The starting design was a helical minibinder directed against ribosome-binding factor A from Bacteroidota.

Target sequence: MSVRQEKFEGIIQQHLADIFQRNPEFVNREFVTISKVEVSPDLGYAKVFLSLIKIQNRAEMLRMVNLQNGQIRKQLASKIRNQARIVPELNFIIDDSLDYAFHMDAVLKKVHDEDERKRNENK

Starting binder sequence: SIEDDLKEVISMKSELKENILNVMKNMLEQLGEDSEESKEIDKEVDDFLDEVAEVDPDDDEDQLRVIKKLLPLLKKLQRHIMRIVKKN

Modelled complex:
Amino acid sequence: MSVRQEKFEGIIQQHLADIFQRNPEFVNREFVTISKVEVSPDLGYAKVFLSLIKIQNRAEMLRMVNLQNGQIRKQLASKIRNQARIVPELNFIIDDSLDYAFHMDAVLKKVHDEDERKRNENK
Amino acid sequence: SIEDDLKEVISMKSELKENILNVMKNMLEQLGEDSEESKEIDKEVDDFLDEVAEVDPDDDEDQLRVIKKLLPLLKKLQRHIMRIVKKN
């Protein structure tokens, strides 16, 4: 990934975070963090990875942000007019890193329950 | 099997464990609360990230030790972030 791509990813991330803060309806009024932005080499397309602390609300949040994609891109274009010649198309993706945490928790719970079961059998 | 599930969890990349913590750290930073509790938790996460970086990916016992420490920290982070979100 080039230095130009990396710089543009940072610019997009900062402006999108501000847009979401000022327009909470775009993200269904959820607390949303942009985990990363990945732009294509030609800077015309951006993957925007979104994380929620309330993971049960992710489907509804994603539906709303996709519905508002055009308005979000329009506001991004206004904010970056002097910084970039290209306004990327936006693809909003759920960052599933937190799913790993729930998987680990579920596995360790199974281990704990099995250990308790074995202890009770040995009484 | 429970043993196979545990091995799968242990063998998952250290990068994924670090990404989880970094996501939650970014959430806390985004909220911008200037409190002693937030500073203490941020320090605890930073110290733990250093610990995760030192873990041998082929040492199953050390990986399990780290996972067992990671989950309480994530739950503590989650509760703290949720408290701030509700307040604001």
């Amino acid at each position: 990934m080039s230095v130009r791509q990396e710089k543009f990813e940072g610019i997009i991330q900062q402006h999108l975070a501000d847009i979401f803060q000022r327009n909470p309806e775009f993200v269904n009024r959820e607390f949303v963090t942009i985990s990363k932005v990945e732009v294509s080499p030609d800077l015309g397309y951006a993957k925007v990875f979104l994380s929620l602390i309330k993971i049960q609300n992710r489907a509804e949040m994603l539906r709303m942000v996709n519905l508002q994609n055009g308005q979000i891109r329009k506001q991004l274009a206004s904010k970056i007019r002097n910084q970039a010649r290209i306004v990327p198309e936006l693809n909003f993706i759920i960052d599933d890193s937190l799913d790993y945490a729930f998987h680990m928790d579920a596995v360790l719970k199974k281990v704990h329950d099995e250990d308790e079961r074995k202890r009770n059998e040995n009484k | 099997s429970i043993e196979d599930d545990l091995k799968e969890v242990i063998s998952m990349k250290s990068e994924l464990k670090e990404n989880i913590l970094n996501v939650m750290k970014n959430m806390l930073e985004q909220l911008g609360e200037d409190s002693e509790e937030s500073k203490e938790i941020d320090k605890e996460v930073d110290d733990f990230l250093d610990e995760v970086a030192e873990v041998d990916p082929d040492d199953d016992e050390d990986q399990l030790r780290v996972i067992k420490k990671l989950l309480p920290l994530l739950k503590k982070l989650q509760r703290h972030i949720m408290r701030i979100v509700k307040k604001n």

The binder's first and fourth helices lay against the target helix spanning Ser97 to Asp115, forming salt bridges with target Lys110 and Asp105. Its second helix ran from target Tyr100 toward a patch around Phe31, Thr33 and Ile53. All structures and effects on binding described here came from computation, not experiment. Each candidate was made by mutating the best binder so far, the template, and replaced it only if predicted to be better.

## Candidate 1

Mutating leucine 31 to alanine was predicted to benefit binding, and became part of the template. The smaller second-helix residue still touched target Phe31, suggesting that leucine's bulk was unnecessary. Elsewhere, binder Glu8, Val9 and Val23 gained contacts.

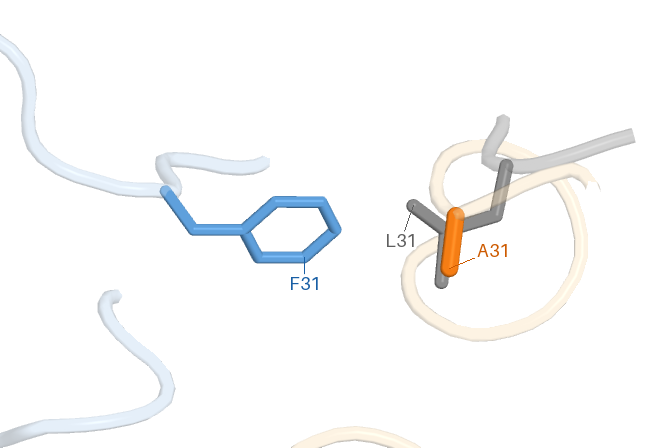
Leucine 31 to alanine beside target Phe31, with the old side chain gray, the new one orange and target residues blue. In every panel, a dashed line is a polar contact in that particular model; the discussion ignores those that don't recur across predictions.

## Candidate 2

With leucine 16 to aspartate and lysine 75 to leucine, the binder was expected to bind less avidly. Asp16 still touched target Tyr100, but fourth-helix Leu75 exchanged the salt bridge with target Asp105 for packing on Phe102. Losing that charge pair may have contributed.

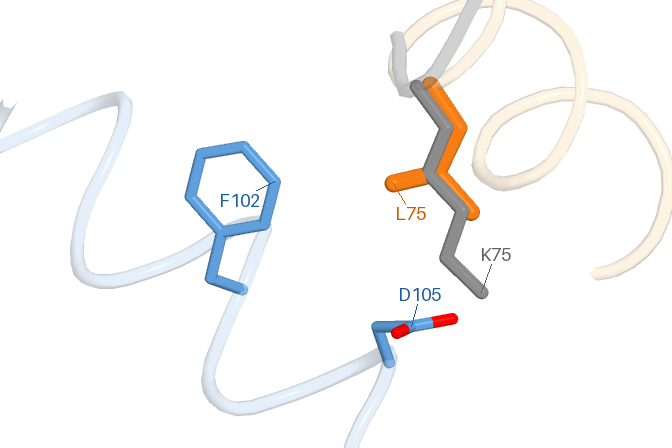
Lysine 75 to leucine, with target Phe102 and Asp105.

## Candidate 3

The predicted effect of asparagine 19 to histidine and valine 23 to isoleucine was favorable, and both were kept. On the second helix, His19 hydrogen-bonded to target Asp95, where asparagine had lacked a stable partner. The longer Ile23 reached target Leu98 while retaining Ser35. Either gain could have helped.

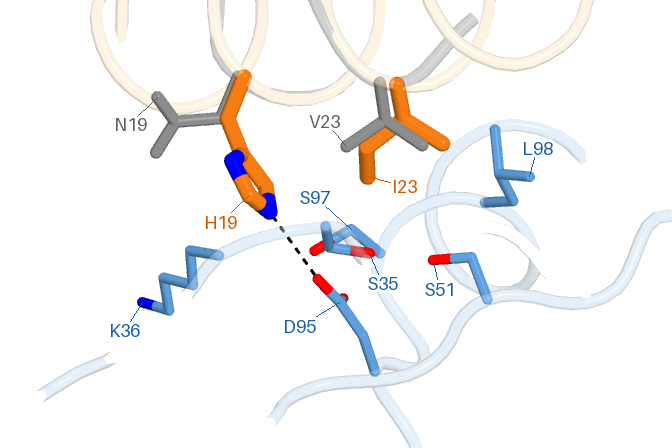
Asparagine 19 to histidine and valine 23 to isoleucine, with target Ser35, Asp95, Leu98 and their neighbors.

## Candidate 4

Modelled binding worsened with glutamate 8 to serine and glutamine 30 to isoleucine. First-helix Ser8 made a backbone hydrogen bond to target Tyr100 but gave up the bond to His103 and packing on Met104. Nonpolar Ile30 could not reproduce glutamine's hydrogen bonds to target Thr33 and the Val32 backbone.

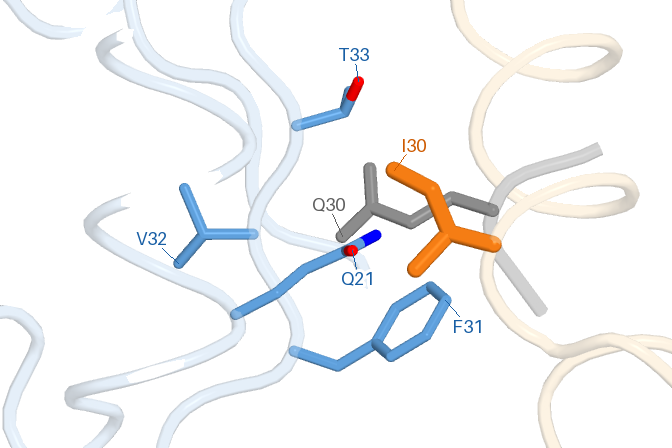
Glutamine 30 to isoleucine, with target Gln21, Phe31, Val32 and Thr33.

## Candidate 5

Relative to the template, aspartate 5 to serine and histidine 19 to asparagine weakened the predicted association. Ser5, on the first helix, lost the salt bridge to target Lys110 and only grazed Val107. Restoring Asn19 removed the hydrogen bond to target Asp95, so each site lost a polar partner.

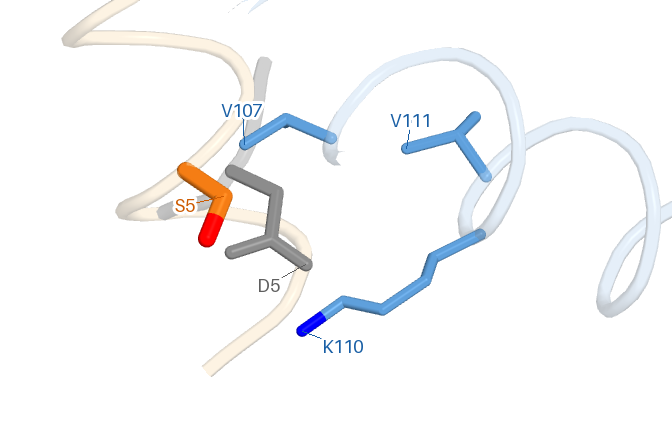
Aspartate 5 to serine, with target Val107, Lys110 and Val111.

## Candidate 6

For predicted binding, leucine 16 to alanine together with isoleucine 81 to lysine was severely detrimental. The original residues had rested on target Tyr100 and Ile53, respectively. The mutant could not be placed reliably on the target, so its contacts offered no explanation.

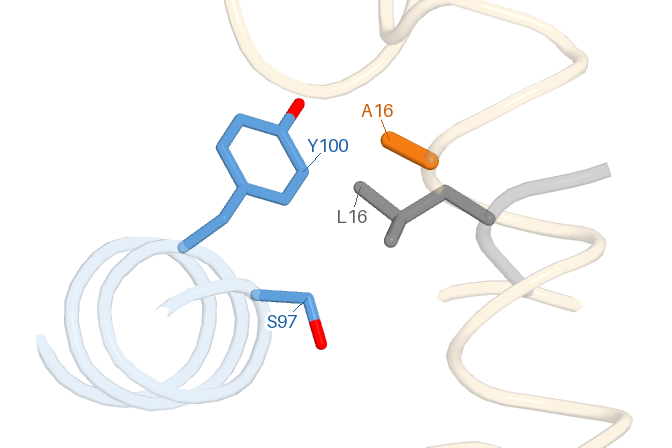
Leucine 16 to alanine, with target Ser97 and Tyr100.

## Candidate 7

The leucine 74 to tryptophan, glutamine 78 to leucine mutant was expected to bind far less avidly. Both fourth-helix positions kept their partners, and Trp74 reached beyond target Phe102 to Leu98 and Ala101. However, binder Glu8 and Met12 lost target Met104, and binder Met24 lost Leu98. The large indole may have wedged the surfaces apart.

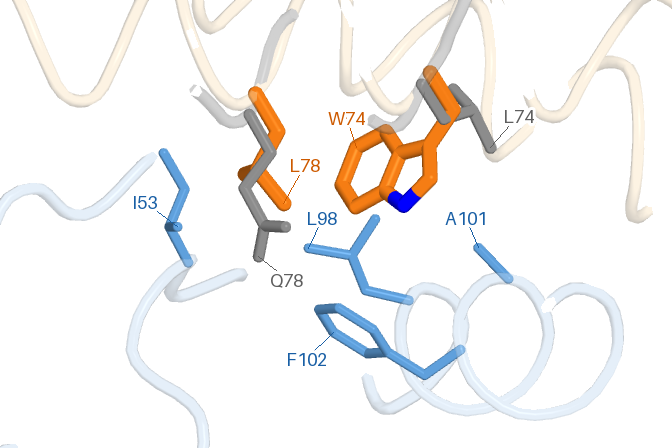
Leucine 74 to tryptophan and glutamine 78 to leucine, with target Ile53, Leu98, Ala101 and Phe102.

## Candidate 8

Isoleucine 2 to leucine and isoleucine 20 to valine had essentially no computed effect, and the template stood. Leu2 kept target Val111 and Glu114, while Val20 kept Ser97 and exchanged Ala101 for Leu98. Similar aliphatic side chains seemed to serve about equally well.

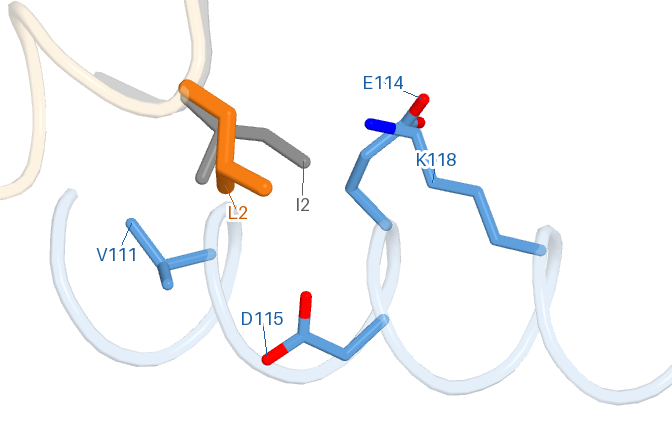
Isoleucine 2 to leucine, with target Val111, Glu114, Asp115 and Lys118.

## Candidate 9

Predicted binding worsened sharply with isoleucine 23 to tyrosine and glutamine 30 to asparagine. No dependable arrangement of the complex emerged. Tyrosine may have been too large for the space by target Ser35 and Leu98, or asparagine too short for glutamine's hydrogen bonds.

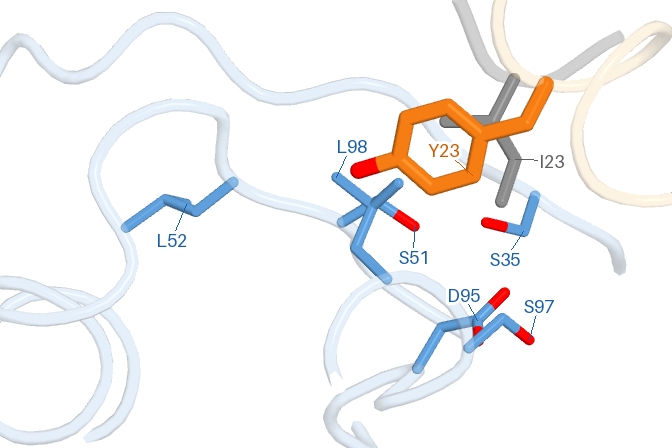
Isoleucine 23 to tyrosine, with target Ser35, Leu98 and nearby residues.

## Candidate 10

Methionine 12 to asparagine weakened the modelled association. From the loop between the first two helices, methionine had covered target Tyr100 and Met104. Asparagine hydrogen-bonded to Tyr100 but lost Met104, as did binder Glu8. The new bond apparently could not replace the hydrophobic packing.

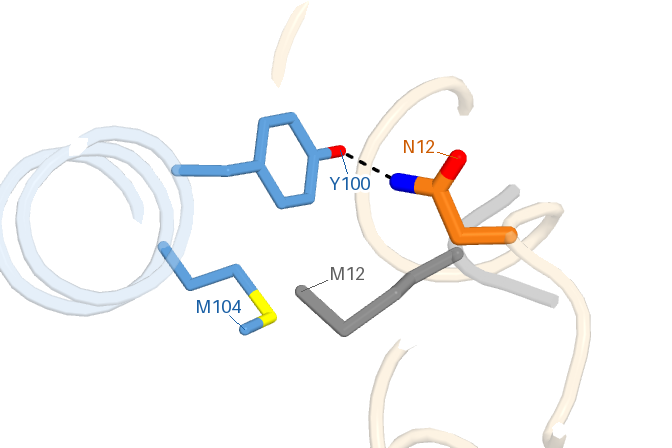
Methionine 12 to asparagine, with target Tyr100 and Met104.

## Candidate 11

Aspartate 5 to alanine combined with lysine 75 to glutamate was predicted to be detrimental. Ala5 kept target Val107 but lost the Lys110 salt bridge, while Glu75 set a negative charge beside target Asp105. New contacts elsewhere on the fourth helix apparently did not compensate.

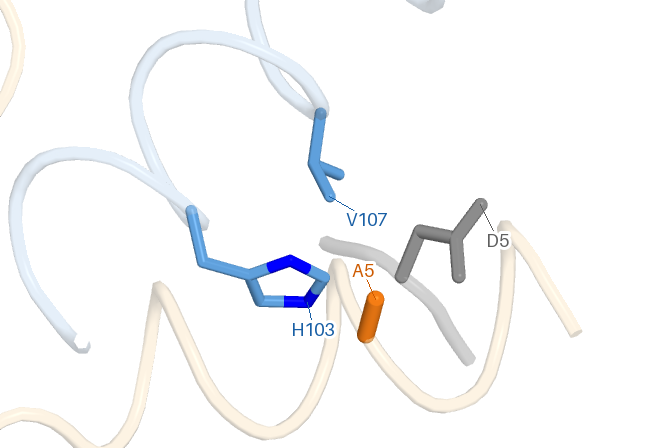
Aspartate 5 to alanine, with target His103 and Val107 and the old binder superimposed on the new pose.

## Candidate 12

The isoleucine 2 to lysine, glutamine 78 to valine mutant was expected to bind more avidly, and became the template. Lys2 still packed on target Val111 and added a salt bridge to Asp115, a plausible source of the gain. The compact Val78 retained target Ile53, though not Phe102. Binder Asn26 also acquired a hydrogen bond to the backbone of target Ile34.

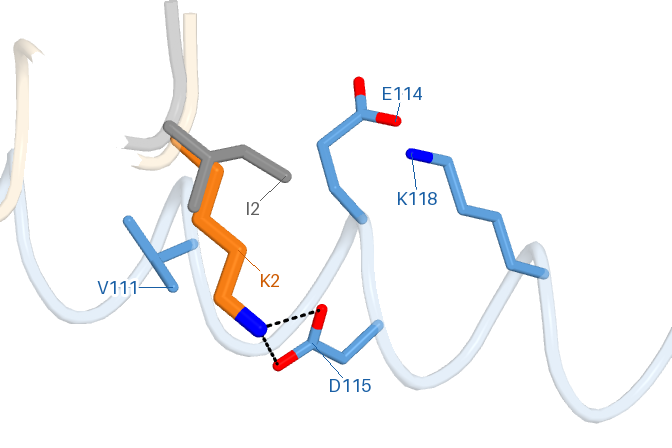
Isoleucine 2 to lysine, with target Val111, Glu114, Asp115 and Lys118.

## Candidate 13

The computed effect of methionine 12 to arginine and glutamate 29 to aspartate was unfavorable. Like asparagine before it, Arg12 hydrogen-bonded to target Tyr100 but abandoned Met104. Position 29 lost only a marginal contact with target Gln14, making position 12 the likelier cause.

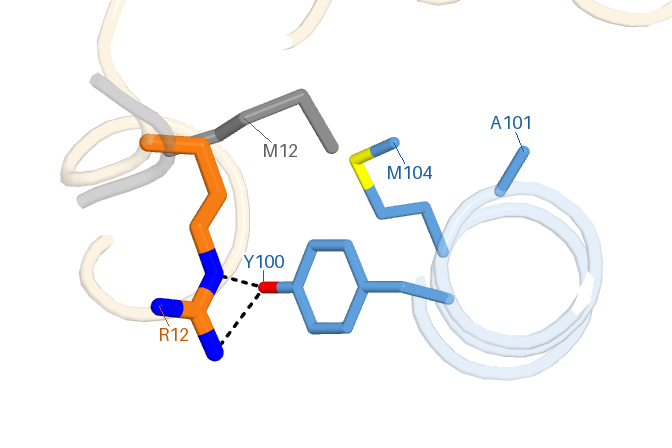
Methionine 12 to arginine, with target Tyr100, Ala101 and Met104.

## Candidate 14

Modelled binding declined with glutamine 30 to arginine and leucine 71 to alanine. Arg30 lay against target Phe31 and Thr33 without glutamine's hydrogen bonds. On the fourth helix, Ala71 kept target Asp105 but no longer reached Ala101 or Met104, probably loosening a hydrophobic cluster.

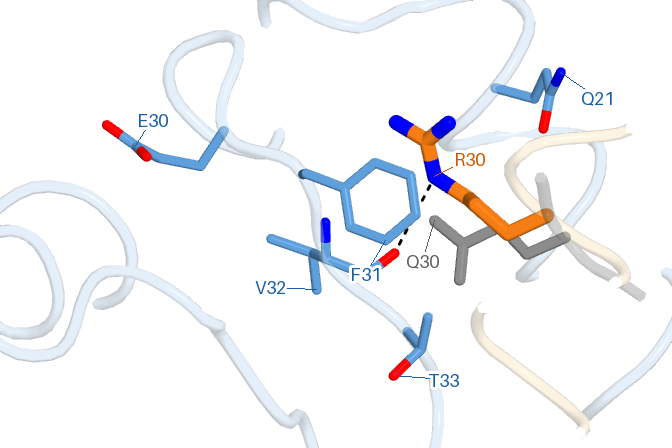
Glutamine 30 to arginine, with target Phe31, Val32, Thr33 and their neighbors.

## Candidate 15

Asparagine 26 to aspartate and leucine 64 to proline greatly weakened the predicted association. Asp26, lacking a side-chain hydrogen-bond donor, lost the bond to the backbone of target Ile34. Leu64 had only brushed target Leu108, but proline may have distorted the fourth helix.

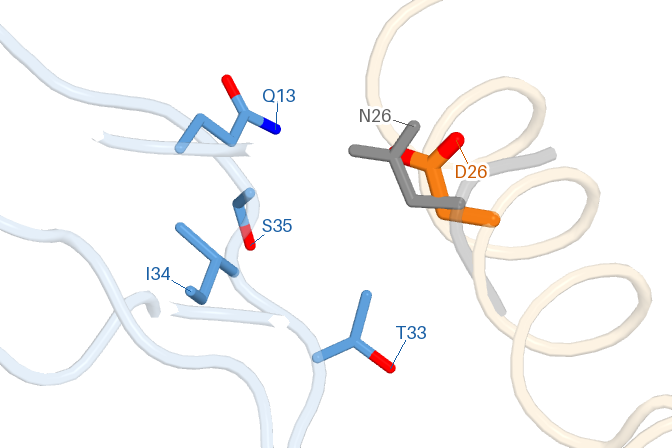
Asparagine 26 to aspartate, with target Gln13, Thr33, Ile34 and Ser35.

## Candidate 16

Leucine 16 to lysine with isoleucine 81 to tyrosine was predicted to be beneficial, and both entered the template. Lys16 kept the packing on target Tyr100 and hydrogen-bonded to Ser97, its long chain perhaps supplying what aspartate and alanine could not. Tyr81 lost target Ile53 but kept Phe31, a suitable aromatic partner. Binder Asn26 gained a bond to the target Ser35 backbone, and binder Gln30 shifted from Phe31 and Val32 toward Ala17 and Gln21.

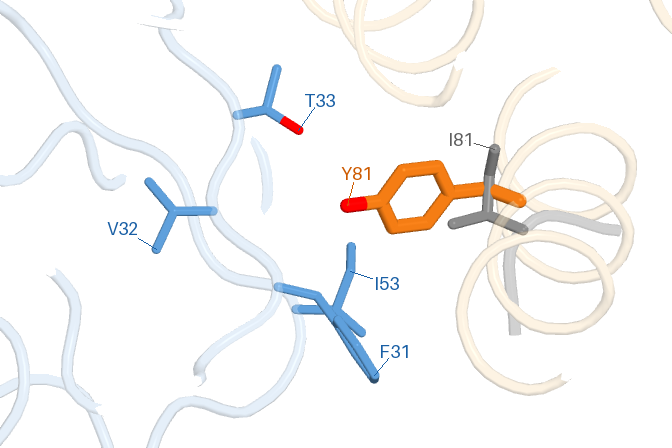
Isoleucine 81 to tyrosine, with target Phe31, Val32, Thr33 and Ile53.

## Candidate 17

The valine 78 to arginine mutant was expected to bind less avidly. In this template, valine had touched both target Ile53 and Phe102. Arginine kept only Phe102, and binder Asn26 lost its bonds to the target backbone. A long, charged side chain seemed ill suited to this nonpolar site.

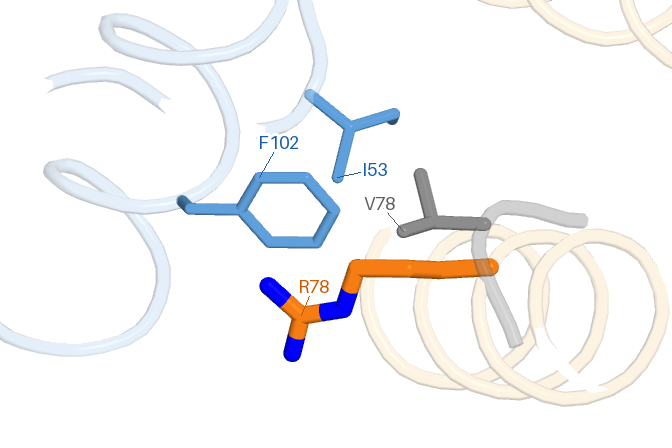
Valine 78 to arginine, with target Ile53 and Phe102.

## What the predictions favored

Candidate 16 was the best overall, with a confidently modelled interface and far better predicted binding than the start. It carried Lys2, Lys16, His19, Ile23, Ala31, Val78 and Tyr81.

Final binder sequence: SKEDDLKEVISMKSEKKEHILNIMKNMLEQAGEDSEESKEIDKEVDDFLDEVAEVDPDDDEDQLRVIKKLLPLLKKLVRHYMRIVKKN

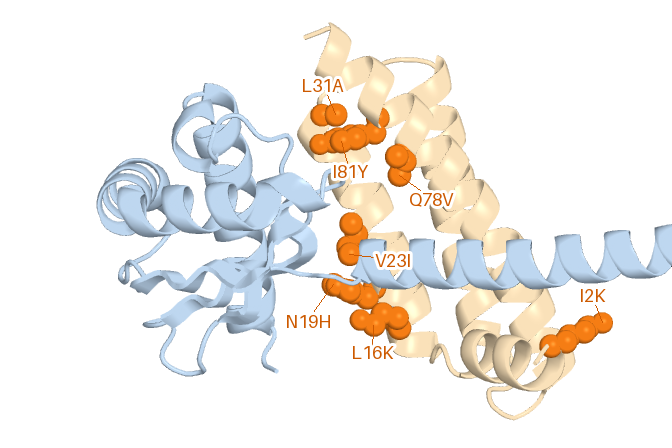
The final complex, with the target pale blue, the binder pale orange and side chains differing from the start as orange spheres.

The predictions favored a hydrophobic center: binder Met12 and Leu71 on target Met104, Ile23 on Leu98, and Val78 between Ile53 and Phe102. Beside target Phe31, they accepted an aromatic residue at binder position 81 and a small one at 31. Around this center they favored matched charges, with binder Lys2, Asp5 and Lys75 facing target Asp115, Lys110 and Asp105. Hydrogen bonds from binder Glu8, Lys16 and His19 engaged target His103, Ser97 and Asp95, while the amides of binder Asn26 and Gln30 held the target backbone around Ile34.

Most of these preferences were inferred from paired mutations, and only those at positions 12, 31 and 78 were tested singly. The predictions argued against polar replacements at position 12 and arginine at 78 and, less directly, against bulky rings at 23 or 74, short side chains at 16 or 71, broken salt bridges and proline within the fourth helix.